# Fitting a nanobody to a Geobacillus DUF4277 domain

The target is a DUF4277 domain-containing protein from Geobacillus, and the binder is a nanobody of 117 residues. Every structure and every change in binding described here was computed from models, and none has been tested in the laboratory. Residues are numbered sequentially along each chain, not by an antibody scheme.

Target sequence: MNVQVKKVYRNDYLNIISALFKKLGLPQLIDHLVPVDPQCQTRVSDAVQAIIYNLFDGRQALVHVERWAQEIDLEKLVRPGLHPSWLNDDALARHLDRLYGADIHKVISTCLIHIYRKEGLS

Starting nanobody: QVQLQESGGGLVQAGGSLRLSCKASGIAVSELPMTWYRQAPGKERELVALINLLGEIFTVDSVKGRFTISRDNVQNTVYLEMNNLKPEDTAVYYCNADDVETYHDYWGQGTQVTVSS

Predicted structure:
């Protein structure tokens, strides 16, 4: 099986998911709802995007997200200036804790209401 | 090159109204999320309203029902209609565009809104 062929196909797929995620304004909504210290190298939306794209790219454990991020075009998928080493297990755990402590149901419902209204599913 | 120019700020009495404009060039306001932020003295910049490529809007709870974001694709301009203004709305208001194709975040210079009691 040609691993390179599978990776190229999934990269194109991830680019579409990423473009839609961003054009819907979801990173801005997430970071508004779950703000972090401006001195942090990453934001909650960085972690959320990395986790989502990692899930769509394959069955990788969250503990290996940093290694996965070194193998894909992270700056294109998430944002310019984002280094894969900043998505280490500790950073991801801290961002997930922030998301969990910010009433994760409110964050999810706000994003879903935003998307739901546009798709006409109400 | 992308440029955002805000206008329409000024001094207004509480209960009054203002309409902010953000004229864009180098990008199409219809194709990416456009956002209004504001920053009061000594505070961090905060999101006020967002409109995405599909025309969906989000407004923060503190201004919901009072502020409305909209856009005019022909004039390539985004608006923030601000009604029933309160002194706590006093801030510099910034227009922001996230250009997905260049992966750059663009900001205007800001326009001052001052609401007197």
């Amino acid at each position: 099986m040609n691993v390179q062929v599978k990776k190229v196909y999934r990269n194109d797929y991830l680019n579409i998911i990423s473009a839609l995620f961003k054009k819907l304004g979801l990173p801005q909504l997430i970071d508004h709802l779950v703000p972090v210290d401006p001195q942090c190298q990453t934001r909650v939306s960085d972690a959320v995007q990395a986790i989502i794209y990692n899930l769509f790219d394959g069955r990788q454990a969250l503990v290996h997200v940093e290694r996965w991020a070194q193998e894909i075009d992270l700056e294109k998928l998430v944002r310019p200036g984002l280094h894969p080493s900043w998505l280490n297990d500790d950073a991801l755990a801290r961002h997930l804790d922030r998301l969990y402590g910010a009433d994760i149901h409110k964050v999810i419902s706000t994003c879903l209401i935003h998307i739901y209204r546009k798709e006409g599913l109400s | 090159q992308v440029q955002l120019q805000e206008s329409g700020g000024g001094l207004v009495q509480a209960g009054g109204s203002l309409r902010l404009s953000c004229k864009a060039s180098g990008i199409a306001v219809s194709e990416l999320p456009m956002t209004w932020y504001r920053q009061a003295p000594g505070k961090e910049r905060e999101l006020v309203a967002l409109i995405n490529l599909l025309g969906e809007i989000f407004t923060v709870d503190s201004v919901k029902g009072r502020f409305t974001i909209s856009r005019d694709n022909v004039q390539n301009t985004v608006y923030l209609e601000m009604n029933n203004l309160k002194p706590e709305d006093t801030a510099v208001y910034y227009c922001n565009a996230d250009d997905v194709e260049t992966y750059h975040d663009y900001w205007g210079q800001g326009t001052q809104v001052t609401v007197s009691s």

## The site and the starting interface

The modelled site centres on a target helix running from Ala19 to His32, interrupted by a loop at Gly25. Beside it lie a second patch, Glu75 to Pro80, and the end of the chain, from Thr110 onward. The surface mixes greasy spots (Leu24, Leu29) with many positive charges (Lys22, Lys23, Lys76, Lys118).

In the starting design, the nanobody's CDR2 covered the helix and reached the chain end, CDR1 touched Lys23 and Gly25 through Pro33, and CDR3 spanned Ala19 to Pro80. Framework residues Glu44, Leu47 and Val60 added contacts at Pro38, Gln28 and His32.

## CDR2 across the central helix

The first mutant was L53W/F58M. The binder's Leu53 paired backbone to backbone with the target's Lys23 and lay against Lys23 and Leu24, while Phe58 filled a spot between Leu29, His32 and Thr110. Predicted affinity fell, and the model found no reliable placement for either new side chain. Trp may have been too bulky beside Lys23, though the pairing of mutations leaves the blame open.

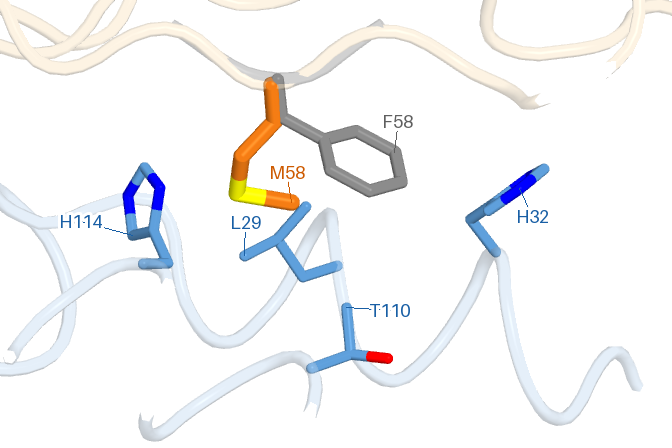
Close-up of F58M laid onto the earlier pose, with the old side chain gray, the new one orange, and the target's Leu29, His32, Thr110 and His114 blue. Dashes in these pictures mark polar contacts in a single prediction; the discussion ignores those that don't recur across predictions.

P33A/L53Y/V100K changed three loops' worth of contacts: Pro33 on Lys23 and Gly25, Leu53 on Lys23 and Leu24, and Val100 on Ala19 and Lys22. The mutant was inferior to the incumbent by the score, again without a trustworthy pose. One likely contributor is Lys100, which would put a positive charge near the target's Lys22.

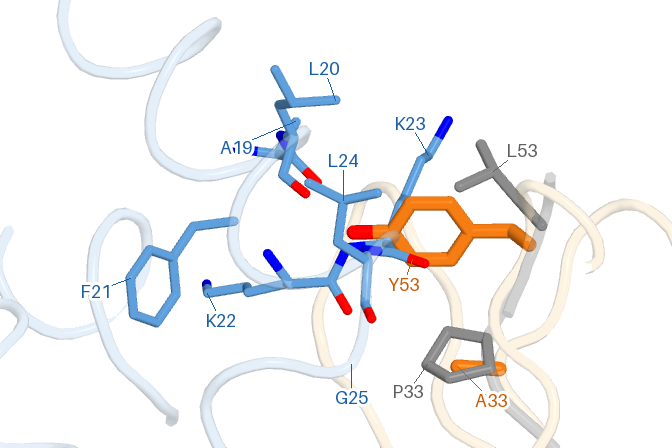
Close-up of P33A and L53Y laid onto the earlier pose, near the target's Lys22, Lys23, Leu24 and Gly25.

L50Q/L54D/F58T acted on three CDR2 residues. Leu50 touched the target's Gly25 and Gln28, Leu54 touched Leu24 and Lys118, and Phe58 held its place by Leu29. The modelled interface deteriorated and its pose could not be trusted. All three mutations replaced greasy side chains with polar ones, which probably cost contact with the helix.

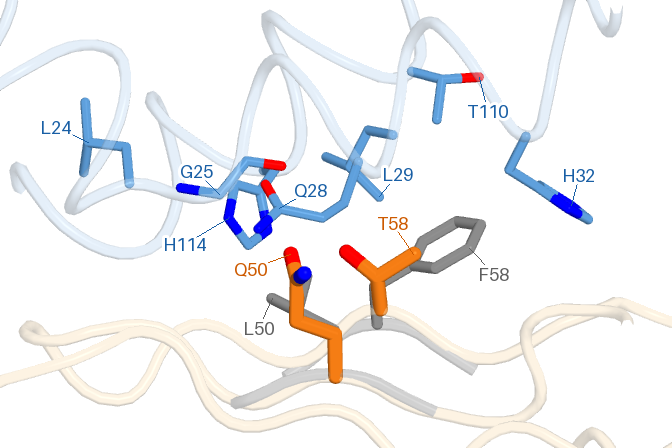
Close-up of L50Q and F58T laid onto the earlier pose, near the target's Gly25, Gln28, Leu29 and His32.

E31D/N52W paired a marginal CDR1 position, Glu31 near Lys23, with a central one. The side chain of Asn52 hydrogen-bonded to the backbone of the target's Leu24 and also packed there. Predicted affinity dropped, with no dependable contacts to read. Trp is much larger and less polar than Asn, so it may not have replaced that interaction.

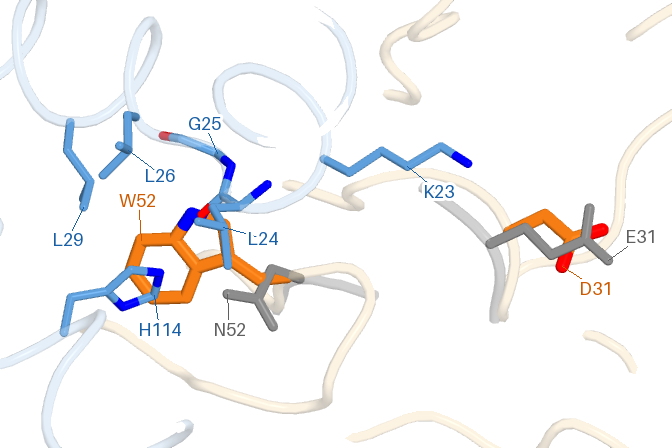
Close-up of E31D and N52W laid onto the earlier pose, near the target's Lys23, Leu24 and His114.

## CDR3 at the Glu75 to Pro80 patch, and CDR2 at the chain end

F58M/Y103N brought Met58 back with a different partner. Tyr103, in CDR3, rested on the target's Lys76 and Pro80. By the score this mutant was level with the incumbent, which stayed in place. Met58 kept only Leu29, while the side chain of Asn103 hydrogen-bonded to Lys22 and to the backbone of Glu75 and still touched Pro80. Losses at 58 may have offset gains at 103.

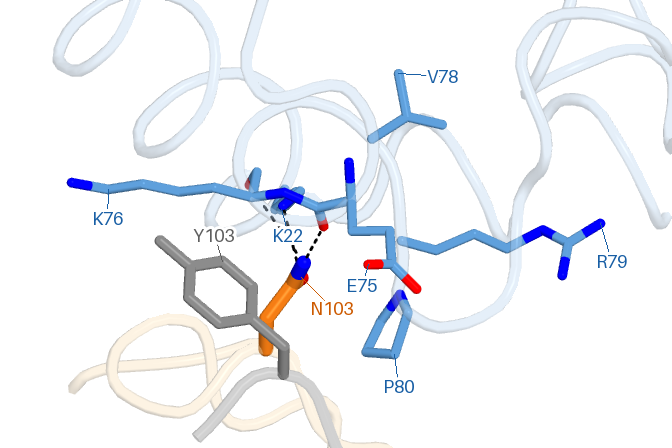
Close-up of Y103N beside the target's Lys22, Glu75, Lys76 and Pro80.

N52K/E56K put two lysines into CDR2. Asn52 held the backbone of Leu24, and Glu56 packed on the target's His114 and hydrogen-bonded through its side chain to the backbone of Lys118. The modelled interface worsened and no firm pose emerged. Repulsion is a reasonable suspect, since Lys56 would sit near Arg117 and Lys118.

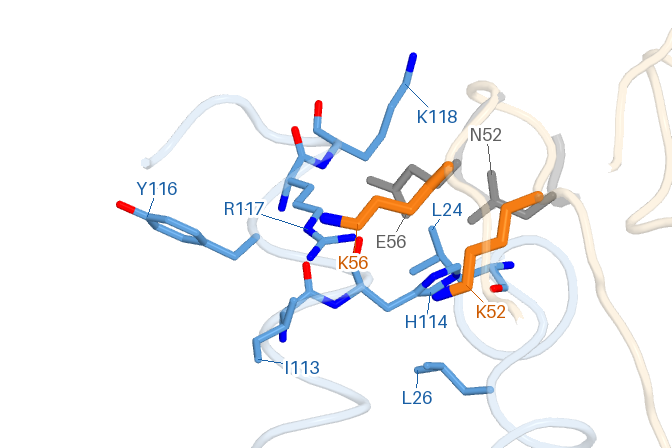
Close-up of N52K and E56K laid onto the earlier pose, near the target's Leu24, His114, Arg117 and Lys118.

I57T/Y103Q combined Ile57, which had no steady target contact, with Tyr103 on Lys76 and Pro80. Predicted affinity rose, and the mutant became the incumbent. Thr57 still touched nothing steadily, but the side chain of Gln103 hydrogen-bonded to the backbone of Glu75 and Lys76 while keeping both earlier contacts. Leu47 lost His32. The added polar bonds plausibly helped, though I57T was not tested apart.

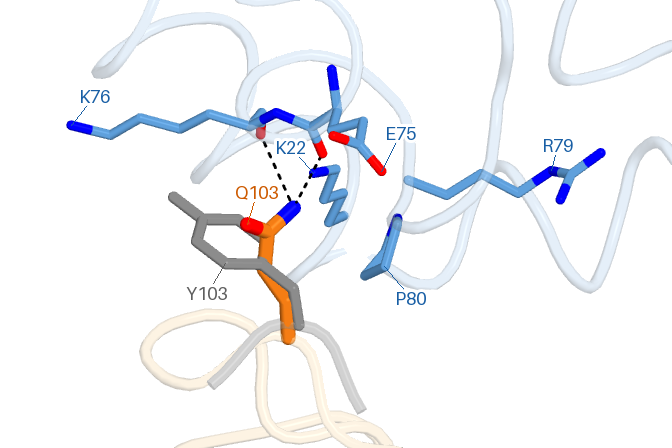
Close-up of Y103Q beside the target's Glu75, Lys76 and Pro80.

## CDR1 and CDR2 from Gly25 to His114

P33H/F58L altered Pro33, on Lys23 and Gly25, and Phe58, on Leu29, His32 and Thr110. The mutant was far inferior by the score, and its placement was unreliable. His is more polar than Pro, and Leu lacks the aromatic ring of Phe; either change could have hurt.

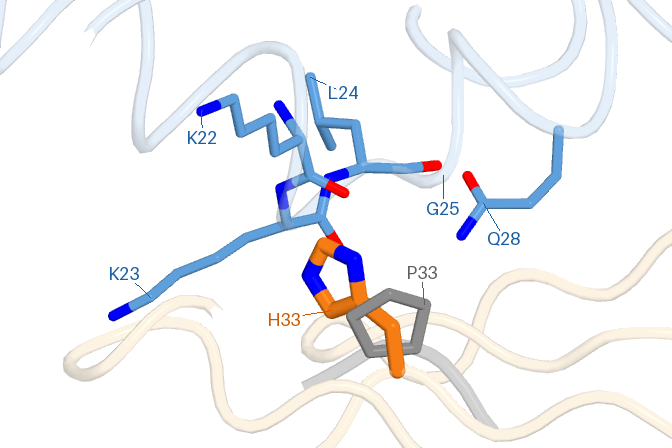
Close-up of P33H laid onto the earlier pose, near the target's Lys22, Lys23 and Gly25.

L32A/L54F/E56S took in Leu32, which had no steady contact, Leu54 on Leu24 and Lys118, and Glu56 on His114 and Lys118. The modelled interface improved, and these three mutations were carried forward. Phe54 packed on Leu24 and Ser56 on His114. Around them, the side chain of Asn52 bonded to the backbone of His114, the backbone of Thr57 bonded to His114, and Phe58 touched it too. Glu101 lost its salt bridge with Lys23. The denser contacts at His114 may account for the gain, but the mutations cannot be separated.

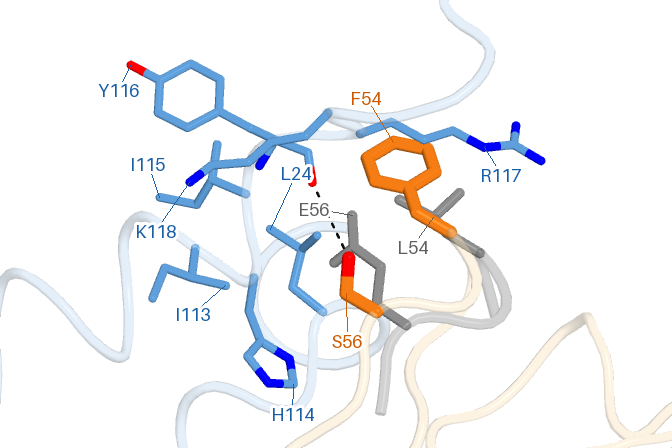
Close-up of L54F and E56S near the target's Leu24, His114, Arg117 and Lys118.

P33I/F54Y/S56N revisited the same area, where Pro33 lay on Lys22, Lys23 and Gly25, Phe54 on Leu24, and Ser56 on His114. Predicted affinity fell sharply. Locally the new residues looked well occupied: Ile33 met Lys23, Gly25 and Gln28, Tyr54 met Leu20, Lys23 and Leu24, and the side chain of Asn56 bonded to the backbone of His114. Yet the whole pose shifted, and Leu50 lost Gly25, Leu53 lost Leu24, and Thr57 lost its backbone bond to His114. Those losses may outweigh the local gains.

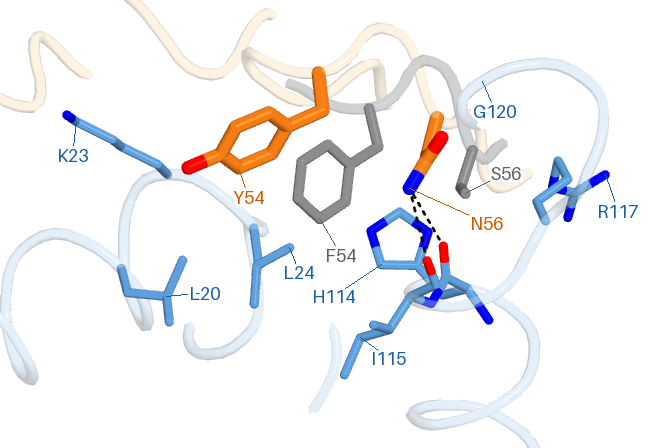
Close-up of F54Y and S56N near the target's Leu20, Lys23, Leu24 and His114.

P33V/T102I changed Pro33, still on Lys22, Lys23 and Gly25, and Thr102, which had no steady contact. The mutant was superior by the score and became the incumbent. Val33 kept Lys23 and Gly25, and Ile102 gained nothing direct. Phe54 now reached Leu20 and Lys23, and Thr57 packed on Glu119, while Asn52 lost its bond to the backbone of His114, Leu53 lost Leu24, and Ser56 stopped packing on His114. With contacts both won and lost, the model does not clearly explain the improvement.

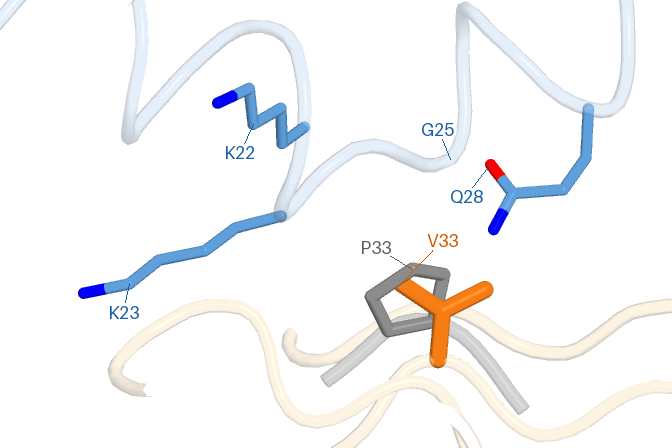
Close-up of P33V near the target's Lys22, Lys23, Gly25 and Gln28.

## CDR2 along the Arg117 to Glu119 tail

E31D/L53M/S56G touched Glu31, now without steady contact, Leu53, still paired with Lys23, and Ser56, whose side chain now hydrogen-bonded to the backbone of His114 and Arg117. The modelled interface deteriorated badly, and no pose could be relied on. Gly has no side chain to make the bonds of Ser56, which is one probable cause.

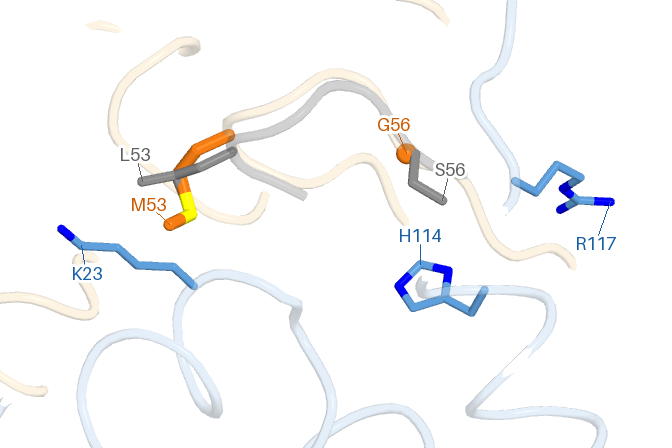
Close-up of L53M and S56G laid onto the earlier pose, near the target's Lys23, His114 and Arg117.

L53F/G55E altered the Lys23 partner and Gly55, which only grazed the target's Glu119. Predicted affinity dropped steeply, with no settled arrangement. Glu55 would bring a negative charge close to Glu119, a likely source of repulsion, although L53F may share the blame.

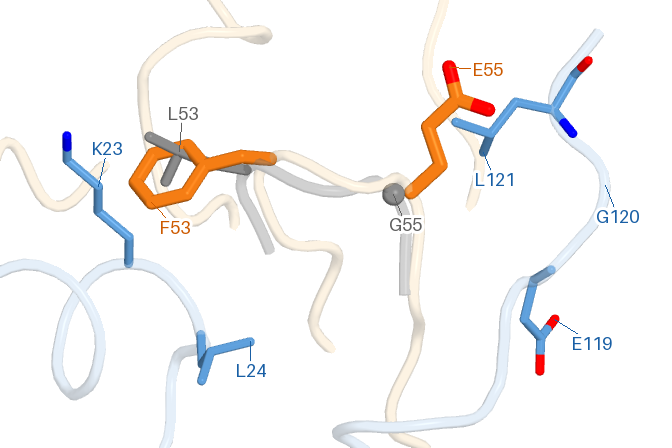
Close-up of L53F and G55E laid onto the earlier pose, near the target's Lys23, Leu24 and Glu119.

T57W/E101W replaced two polar residues. Thr57 hydrogen-bonded to and packed on Glu119, and Glu101, in CDR3, had regained its salt bridge with Lys23. By the score the mutant was much inferior, and its pose was uncertain. Trp carries no charge, so the salt bridge could not survive E101W; that probably mattered.

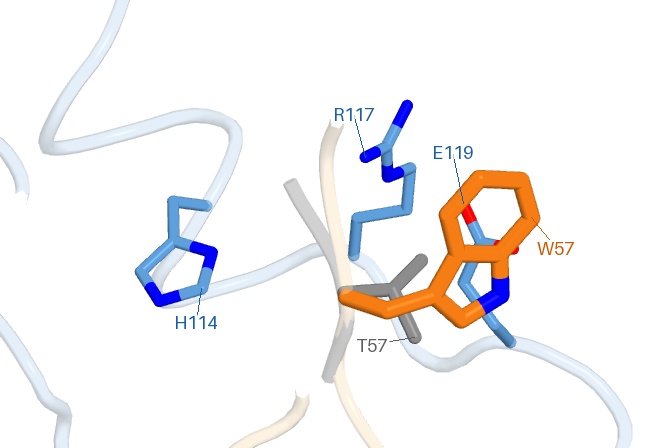
Close-up of T57W laid onto the earlier pose, near the target's His114, Arg117 and Glu119.

V33Y/L50Y/T57S changed Val33 on Lys23 and Gly25, Leu50 on Gln28, and Thr57 on Glu119. The predicted interface lost a great deal, and the model offered no convincing pose. Two large Tyr side chains in place of smaller greasy ones may have been hard to fit.

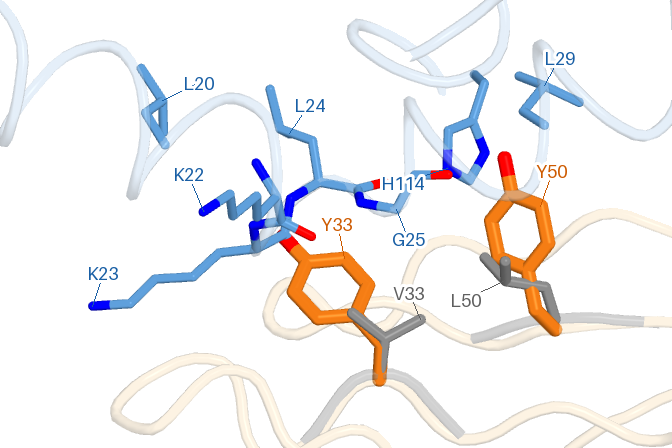
Close-up of V33Y and L50Y laid onto the earlier pose, near the target's Lys22, Lys23, Leu24 and Gly25.

L50A/S56P trimmed Leu50, on Gln28, and replaced Ser56, bonded to the backbone of His114 and Arg117. Predicted affinity again fell by a wide margin, and the contacts could not be resolved. Pro lacks the hydroxyl of Ser, and Ala offers less greasy surface than Leu, so both changes are suspects.

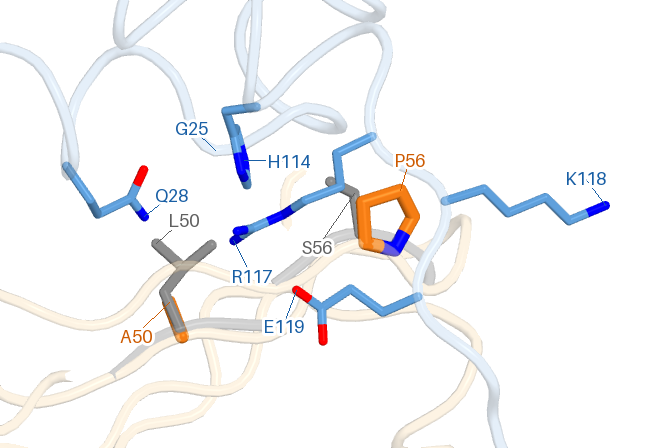
Close-up of L50A and S56P laid onto the earlier pose, near the target's Gly25, Gln28, His114 and Arg117.

## CDR3 against Lys22, Gln28 and Lys76

L53A/Q103N/H104R combined Leu53 on Lys23, Gln103 on Glu75, Lys76 and Pro80, and His104, which had no steady contact. The score put the mutant about even with the incumbent, which was kept. Ala53 preserved both the backbone pairing and the packing on Lys23. The side chain of Asn103 bonded to Lys22 and the backbone of Glu75 and touched Pro80, and Arg104 stayed idle. Asn52 gained His114, and Val100 gained Ala19. Much of the Leu53 side chain thus seemed dispensable here.

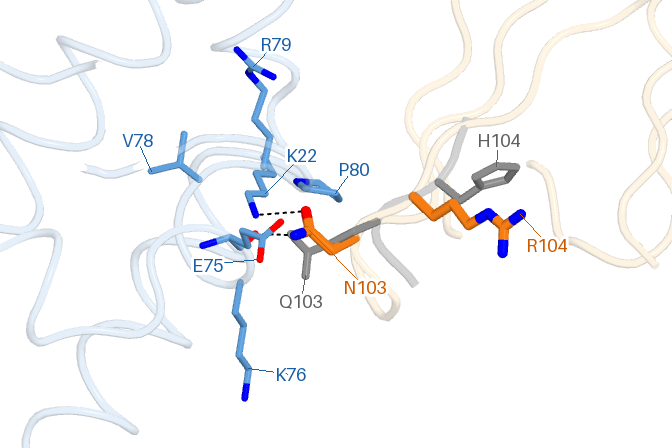
Close-up of Q103N and H104R near the target's Lys22, Glu75, Lys76 and Pro80.

D98G/V100P altered Asp98, whose side chain hydrogen-bonded to Gln28, and Val100, which packed on Lys22 and Lys23. The mutant was inferior by the score. Pro100 kept both lysines, but Gly98 touched nothing steadily. Leu47 lost Gln28, and Gln103 lost Lys76 and its bond to the backbone of Glu75. The missing Asp side chain is the likelier culprit, though V100P was never isolated.

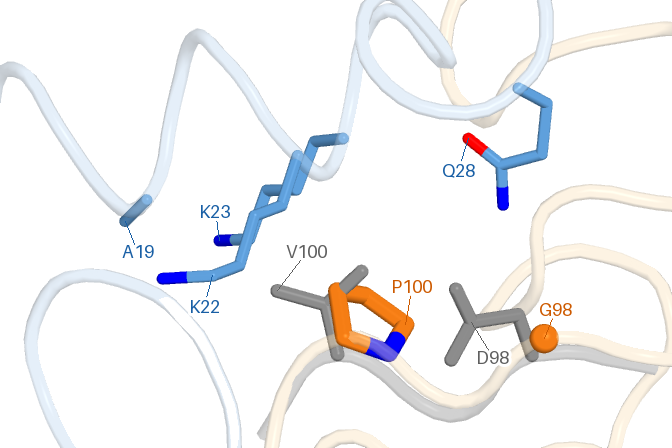
Close-up of D98G and V100P near the target's Ala19, Lys22, Lys23 and Gln28.

L53M/Q103N joined the Lys23 partner with Gln103 on Glu75, Lys76 and Pro80. Predicted affinity fell heavily, and no credible pose was found. Asn103 had held level beside Ala53, so L53M draws suspicion, but Met is greasy and close to Leu in size, and the contacts offer no explanation.

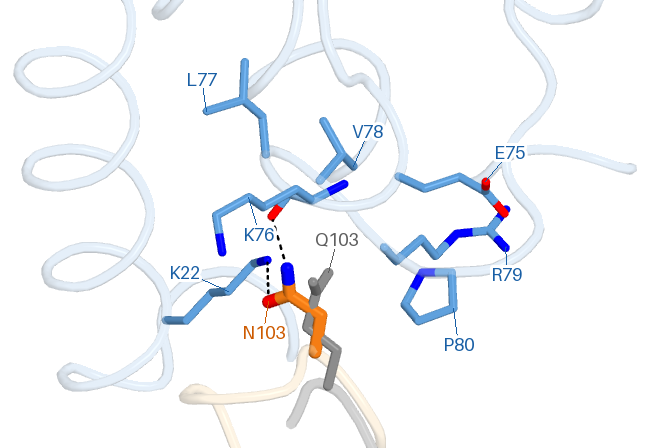
Close-up of Q103N near the target's Lys22, Glu75, Lys76 and Pro80.

## The best design

The best design overall was therefore the P33V/T102I mutant, which also carried I57T, Y103Q, L32A, L54F and E56S. Its predicted affinity was far above that of the start, with moderate confidence in the modelled interface.

Best nanobody: QVQLQESGGGLVQAGGSLRLSCKASGIAVSEAVMTWYRQAPGKERELVALINLFGSTFTVDSVKGRFTISRDNVQNTVYLEMNNLKPEDTAVYYCNADDVEIQHDYWGQGTQVTVSS

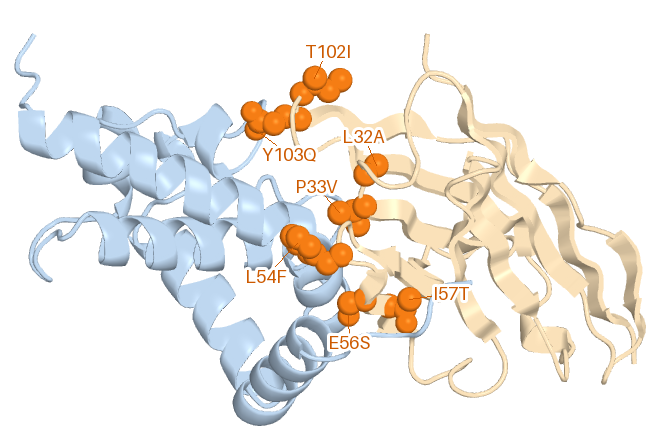
The whole modelled complex, with the target pale blue, the nanobody pale orange, and the side chains that differ from the start shown as orange spheres.

## What this target wants from a binder

The predictions favor a greasy core in CDR2 over the central helix, framed by precise polar contacts. Phe58 suits the spot at Leu29, His32 and Thr110; Met was tolerated once, while Thr and Leu appeared only in losing mutants. Leu50 is best left alone, since Gln, Tyr and Ala all came with losses. Phe54 looks well matched to Leu20, Lys23 and Leu24. At position 33, a compact greasy residue such as Val is favored, while His, Tyr, Ile and Ala all sat in weaker mutants.

Position 53 seems to matter mainly for its backbone pairing with Lys23: Ala held level, whereas Trp, Tyr, Phe and Met never did. Asn52, reaching the backbone of Leu24, and Ser56, reaching the backbone of His114 and Arg117, call for small polar side chains. Thr57 serves Glu119.

In CDR3, the models favor Asp98 for Gln28, Val100 against the lysines, Glu101 for Lys23, and Gln103 for the backbone of Glu75 and Lys76, with Asn a possible substitute at 103. Extra positive charge near Lys22 or Arg117 and extra negative charge near Glu119 are best avoided. Most of these mutations were tested in combination, so each lesson is a lead rather than a rule, and the benefits of L32A and T102I, which made no steady contact, remain unexplained.